# Changing a minibinder against UPF0213 protein MGAS10750_Spy1258

The target is UPF0213 protein MGAS10750_Spy1258 from Streptococcus pyogenes serotype M4.

Target sequence: MTTKKAYMYVLECVDKTLYTGYTTDLKKRLATHNAGKGAKYTRYRLPVSLLYYEVFDSKEAAMSAEALFKKRKTRSQKLAYIATHQKEKKNH

Starting binder: QNLMPLEEVERFVRRVLRKAAKAKSKAEIEAIVRAEVEKVPSFTEKDLDRLILAKGPEIQDAYPSSLTDFVFDLMGEAAAEQAARQ

Computed backbone of the complex, before any changes:
């Protein structure tokens, strides 16, 4: 039996700022953001593009990942984290 | 247009978020947000927009996105309803 997946995701906004969130439907959430019906934060910074995501087996795990990703990280540290994890994914 | 000073908007929004972060349900969050906005009749949706554009990243990173997204939407709704009752 497959479990419903959850995602921690990072968007790059038009002004290069980052938005981090979680969702159970990544494609739908991205479309909602770009339709201007997402968060007020992203609504003022459209268009947004999906920069990074991680997949989890529960909403709680994705929420915890969001919190850890944001904790005490500057923008540069967030981008460095993403670069390391995107390289690992691509190499697999 | 009479604009709240941005520093005053930031203190207000951060206070609402702190209270909302302690809430146990979405219904409780909505009650908190609406009660807080009612206390500040000068607060407008434009004030919220100005804050989000100026300091959004810092504020968004301090809380789960599910909380800040919900609170910002509710604050905007409450401010708009308040203006319409004028």
């Amino acid at each position: 039996m497959t479990t419903k997946k959850a995602y921690m995701y990072v968007l790059e906004c038009v002004d290069k700022t980052l938005y981090t969130g979680y969702t159970t439907d990544l494609k739908k959430r991205l479309a909602t953001h770009n339709a201007g019906k997402g968060a007020k934060y992203t609504r003022y910074r459209l268009p947004v593009s999906l920069l990074y995501y991680e997949v989890f087996d529960s909403k709680e795990a994705a929420m915890s990942a969001e919190a850890l990703f944001k904790k005490r990280k500057t923008r540069s540290q967030k981008l460095a984290y993403i670069a390391t994890h995107q390289k690992e994914k691509k190499n697999h | 247009q009479n604009l709240m000073p941005l520093e005053e908007v930031e203190r207000f929004v951060r206070r609402v978020l702190r209270k909302a972060a302690k809430a146990k349900s979405k219904a409780e969050i909505e009650a908190i947000v609406r009660a807080e906005v009612e206390k500040v009749p000068s607060f407008t949706e434009k004030d919220l927009d100005r804050l989000i554009l100026a300091k959004g990243p810092e504020i968004q990173d301090a809380y789960p996105s599910s909380l800040t997204d919900f609170v910002f939407d509710l604050m905007g709704e409450a401010a708009a309803e308040q203006a319409a009752r004028q």

Every structure and outcome here is a computer prediction, not a measurement.

1. Problem: What follows from L53A, in binder helix 3? Solution: The modelled interaction stays about the same, and the change is not kept. L53 packs against target Y44 and makes a backbone hydrogen bond to target R45, whereas alanine only grazes R45. Binder S65 also loses its packing against target Y19. The leucine's contacts therefore seem dispensable.

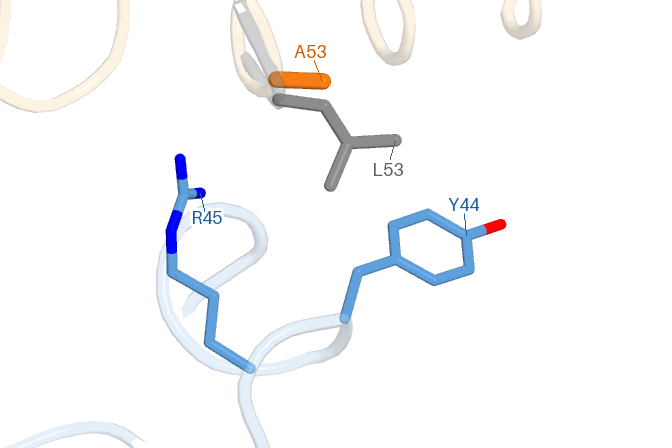
L53A beside target Y44 and R45, with the old side chain gray, the new one orange and target residues blue. The close-ups each come from a single predicted structure, whose polar contacts are dashed; the description keeps to bonds found in a majority of the models.

2. Problem: Does K24E, a charge reversal in a binder loop, alter the prediction? Solution: The modelled interaction is essentially unchanged, so K24 stays. Neither lysine nor glutamate makes steady contact with the target, which probably explains why either charge is tolerated.

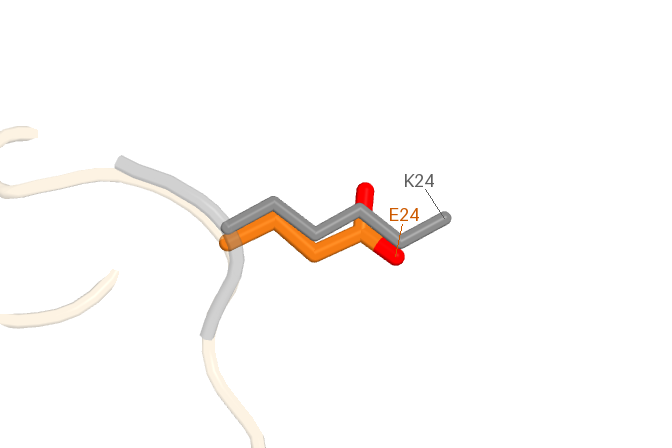
K24E, with no target residue near enough to draw.

3. Problem: How does G56F, in binder helix 3, fare? Solution: The modelled interaction gets much weaker, and the change is dropped. G56 just brushes target Y41, while the phenylalanine variant has no reliable predicted placement. Glycine lacks a side chain, so it may let the helix approach Y41 more closely than a ring could.

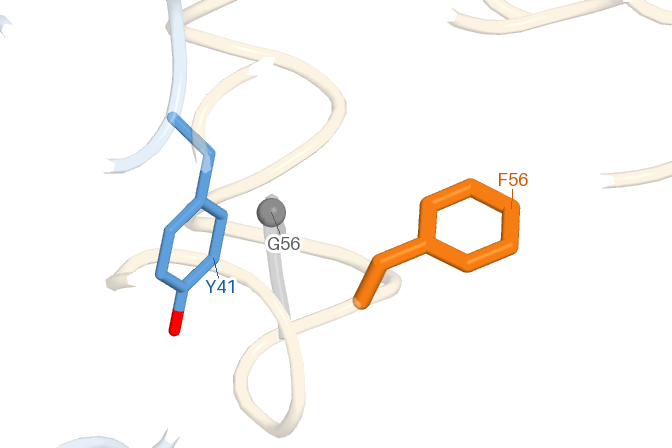
G56F overlaid on the earlier pose, with target Y41.

4. Problem: What is the effect of D69W, in binder helix 4? Solution: It greatly weakens the modelled interaction and is discarded. D69 hydrogen bonds to target Y19, packs against target Y19 and A39, and forms a salt bridge with target R29. With tryptophan, the model cannot place the binder confidently. A large neutral ring cannot pair with arginine as a carboxylate does, and it probably crowds the site too.

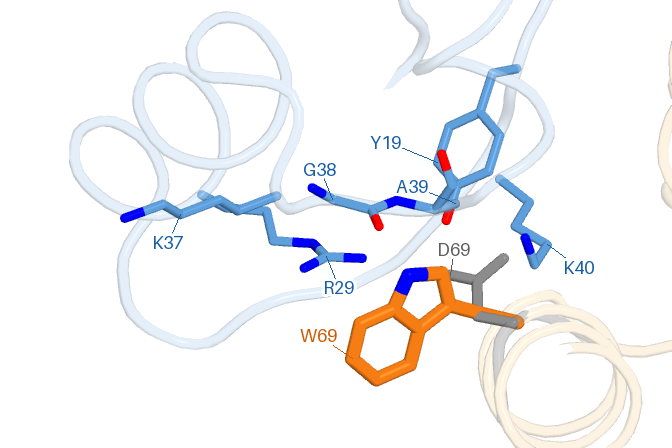
D69W overlaid on the earlier pose, among target residues including Y19, R29 and A39.

5. Problem: What happens with G56I, in binder helix 3? Solution: The modelled interaction is far weaker, so glycine remains. Its light touch on target Y41 again gives way to an uncertain binding arrangement. Since branched and aromatic side chains both fare badly, lack of room is the likely cause.

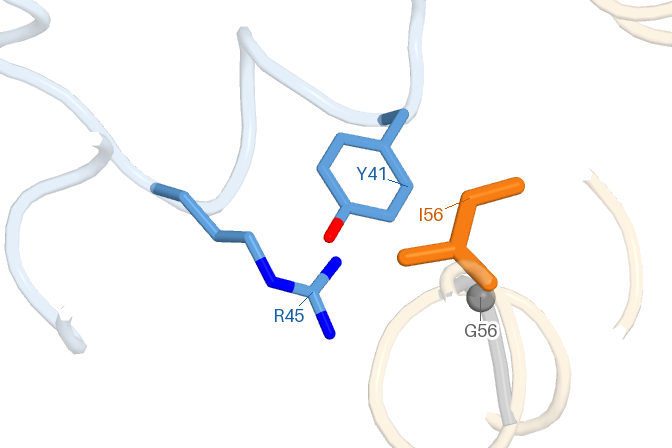
G56I overlaid on the earlier pose, with target Y41 and R45.

6. Problem: How does the design respond to A80K, in binder helix 4? Solution: The modelled interaction gets stronger, and A80K enters the working design. Neither residue steadily touches the target, and binder S65 stops packing against target Y19, so the contacts do not explain the gain. An effect on the binder's helix or overall charge is possible.

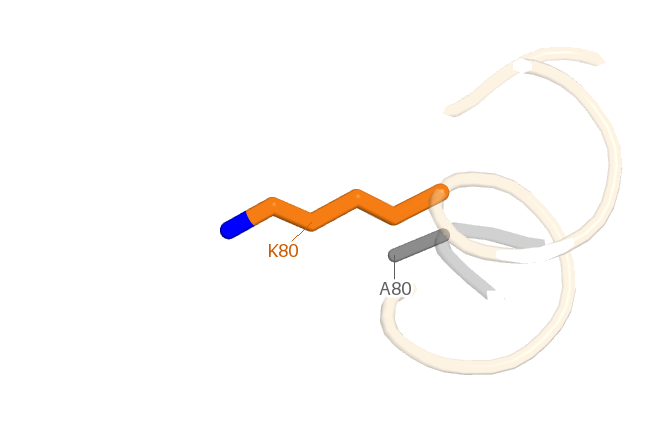
A80K, with no target residue within drawing range.

7. Problem: What comes of P64F, in the loop between binder helices 3 and 4? Solution: The modelled interaction holds about level, and the working design keeps proline. P64 barely reaches target E66 and K70, whereas phenylalanine packs against target M63 and A67. This nonpolar patch suits a ring, but the new packing may be offset by losing proline's stiffening of the loop.

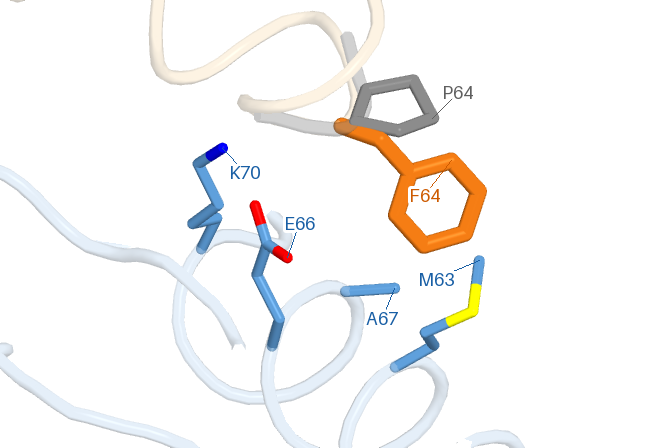
P64F with target M63, E66, A67 and K70.

8. Problem: What does D61Y do in binder helix 3? Solution: The modelled interaction weakens sharply, and the change is set aside. D61 packs against target K70 and forms a salt bridge with target K78, but the tyrosine variant yields no dependable pose. These lysines probably favor a compact acid over a bulky neutral ring, though charge and size are not tested separately.

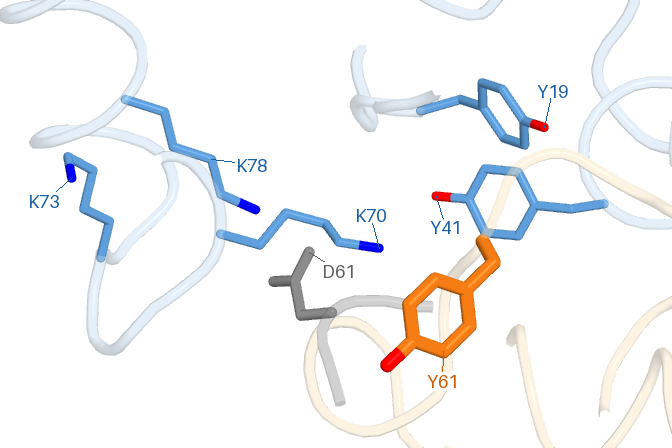
D61Y overlaid on the earlier pose, among target residues including K70, K73 and K78.

9. Problem: How does Q60Y, in binder helix 3, compare with the working design? Solution: The modelled interaction is about as strong, and Q60 stays. Tyrosine preserves glutamine's packing against target Y19 and Y41 and its backbone hydrogen bond to target K70, but loses the hydrogen bond to the backbone of target T20. Binder S65 now hydrogen bonds to that backbone and to K70, and packs against Y19. Meanwhile, binder D61 and F72 lose their packing against target K70 and K40, respectively. The gains and losses appear to cancel.

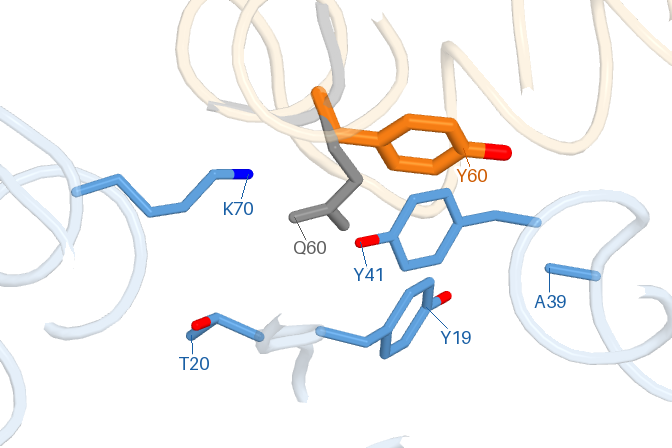
Q60Y with target Y19, T20, A39, Y41 and K70.

10. Problem: What results from L48T, in binder helix 3? Solution: There is little difference in the modelled interaction, and leucine is retained. Both residues pack against target K40, suggesting that a smaller, more polar side chain suffices. Binder E45 loses its salt bridge with K40, while binder S65 regains packing against target Y19.

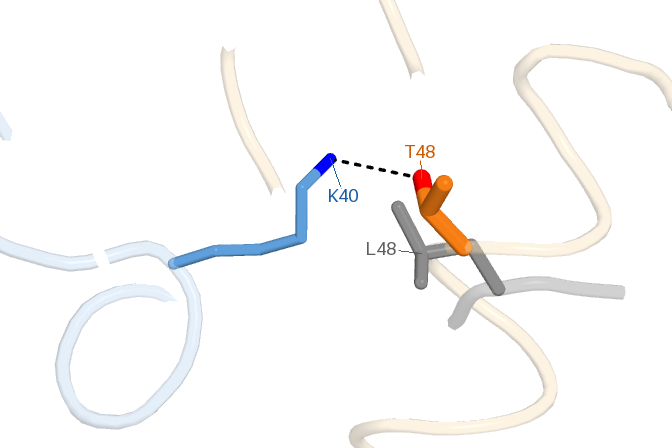
L48T next to target K40.

11. Problem: How does P64K play out in the loop between binder helices 3 and 4? Solution: The modelled interaction gets weaker, so the change is left out. Lysine trades proline's faint contact with target E66 and K70 for packing against target M63 and A67, and binder D61 stops packing against K70. Phenylalanine reaches the same patch without a penalty, so the likelier cause is positive charge beside nonpolar residues and near K70.

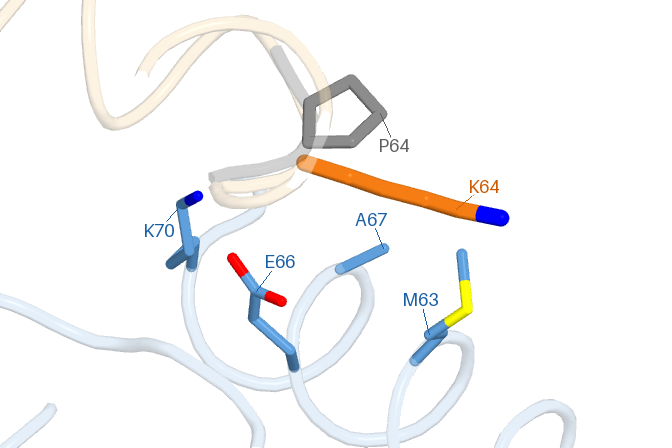
P64K with target M63, E66, A67 and K70.

12. Problem: What is the outcome of T68E, in binder helix 4? Solution: It strengthens the modelled interaction and joins A80K in the working design. Neither residue has a steady target contact, and binder D61 loses its packing against target K70, so the contacts leave the gain unexplained. Glutamate favors helices more than threonine does, and may also complement this positively charged target face from a distance.

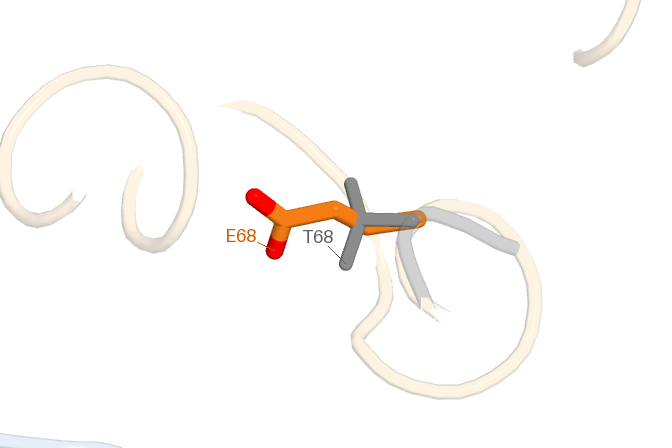
T68E, with no target residue close enough to show.

13. Problem: Where does Q60H, in binder helix 3, leave the design? Solution: The modelled interaction becomes stronger, and the working design takes up Q60H. Like glutamine, histidine packs against target Y19 and Y41, hydrogen bonds to the backbone of target T20, and makes a backbone hydrogen bond to target K70. The contacts alone do not account for the gain. A compact ring may fit the tyrosines well while preserving the T20 bond, which the larger tyrosine gives up in step 9.

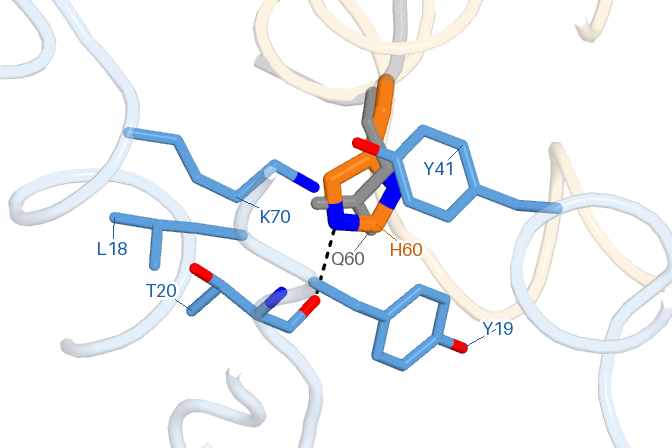
Q60H with target L18, Y19, T20, Y41 and K70.

14. Problem: Does E30K, in binder helix 2, shift the prediction? Solution: The modelled interaction hardly moves, and E30 stays. Neither side chain steadily contacts the target. Positive charge brings no benefit here, so the gain from A80K is unlikely to reflect overall charge alone.

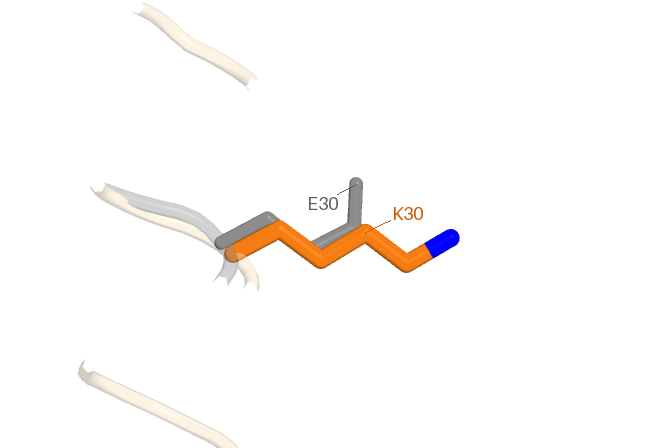
E30K, with no target residue near enough to draw.

15. Problem: What follows from I52M, in binder helix 3? Solution: A much weaker modelled interaction results, and isoleucine is kept. In the working design, I52 packs against target K40 and makes a backbone hydrogen bond to target R45. Methionine keeps that bond but packs against target Y44 instead. Isoleucine's branched shape may brace the nonpolar stem of K40 in a way that flexible methionine cannot.

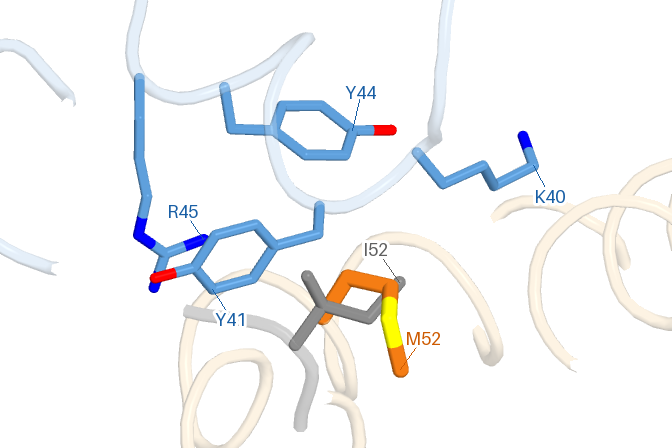
I52M with target K40, Y41, Y44 and R45.

16. Problem: How does Q82R, in binder helix 4, fare? Solution: It leaves the modelled interaction much as it is and is not adopted. Neither glutamine nor arginine makes lasting contact with the target, so the new charge apparently finds no partner.

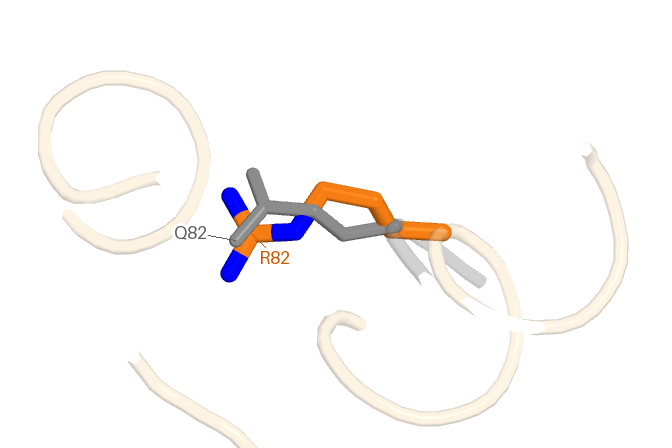
Q82R, with no target residue within drawing range.

17. Problem: What does N2P do in the loop at the binder's N terminus? Solution: The modelled interaction shows no real change, and N2 remains. Neither residue steadily touches the target, so restricting the backbone here probably matters little to the interface.

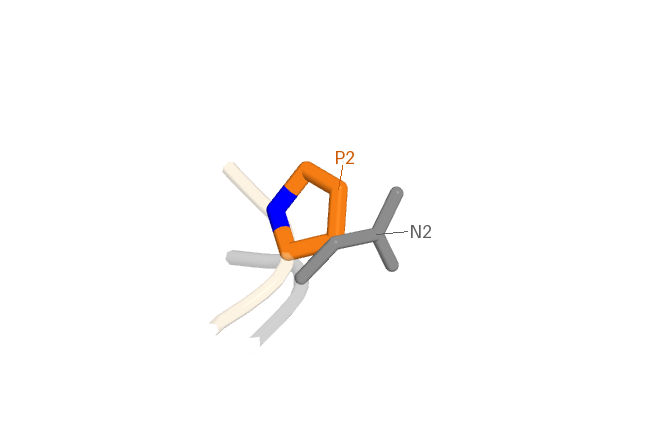
N2P, with no target residue close enough to show.

The best design overall carries A80K, T68E and Q60H. Its modelled interaction is far stronger than that of the starting binder, and its interface is predicted with confidence.

Final binder: QNLMPLEEVERFVRRVLRKAAKAKSKAEIEAIVRAEVEKVPSFTEKDLDRLILAKGPEIHDAYPSSLEDFVFDLMGEAAKEQAARQ

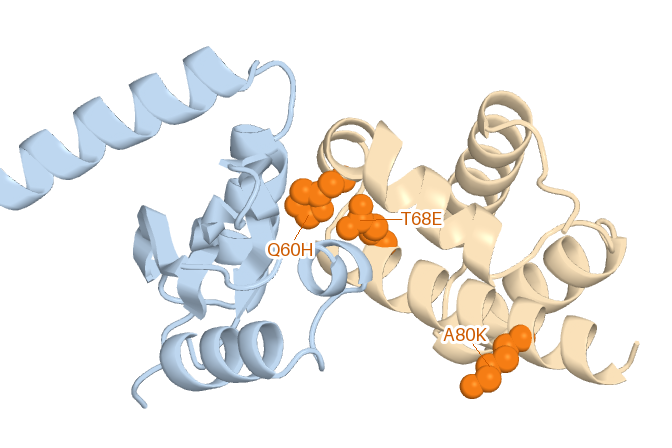
The whole final complex, with the target pale blue, the binder pale orange and the side chains that differ from the start as orange spheres.

Against this target, the predictions favor an interface carried by binder helices 3 and 4 and the loop between them. They favor branched, nonpolar I52 against target K40, glycine at binder position 56 beside target Y41, and the compact polar ring of H60 against target Y19 and Y41. Small acids suit the target's positive charges, with binder D61 pairing with K78 and binder D69 with R29.

Other modelled contacts are never tested directly. These include the salt bridges from binder E45 and D73 to target K40 and R43, and the hydrogen bonds from binder D49 and S65 to target Y44 and E66. Binder positions 48 and 53 each tolerate a smaller residue, while binder E68 and K80 help without steady target contact. The predictions disfavor bulk at binder position 56, large aromatics in place of D61 or D69, methionine at 52 and lysine at 64.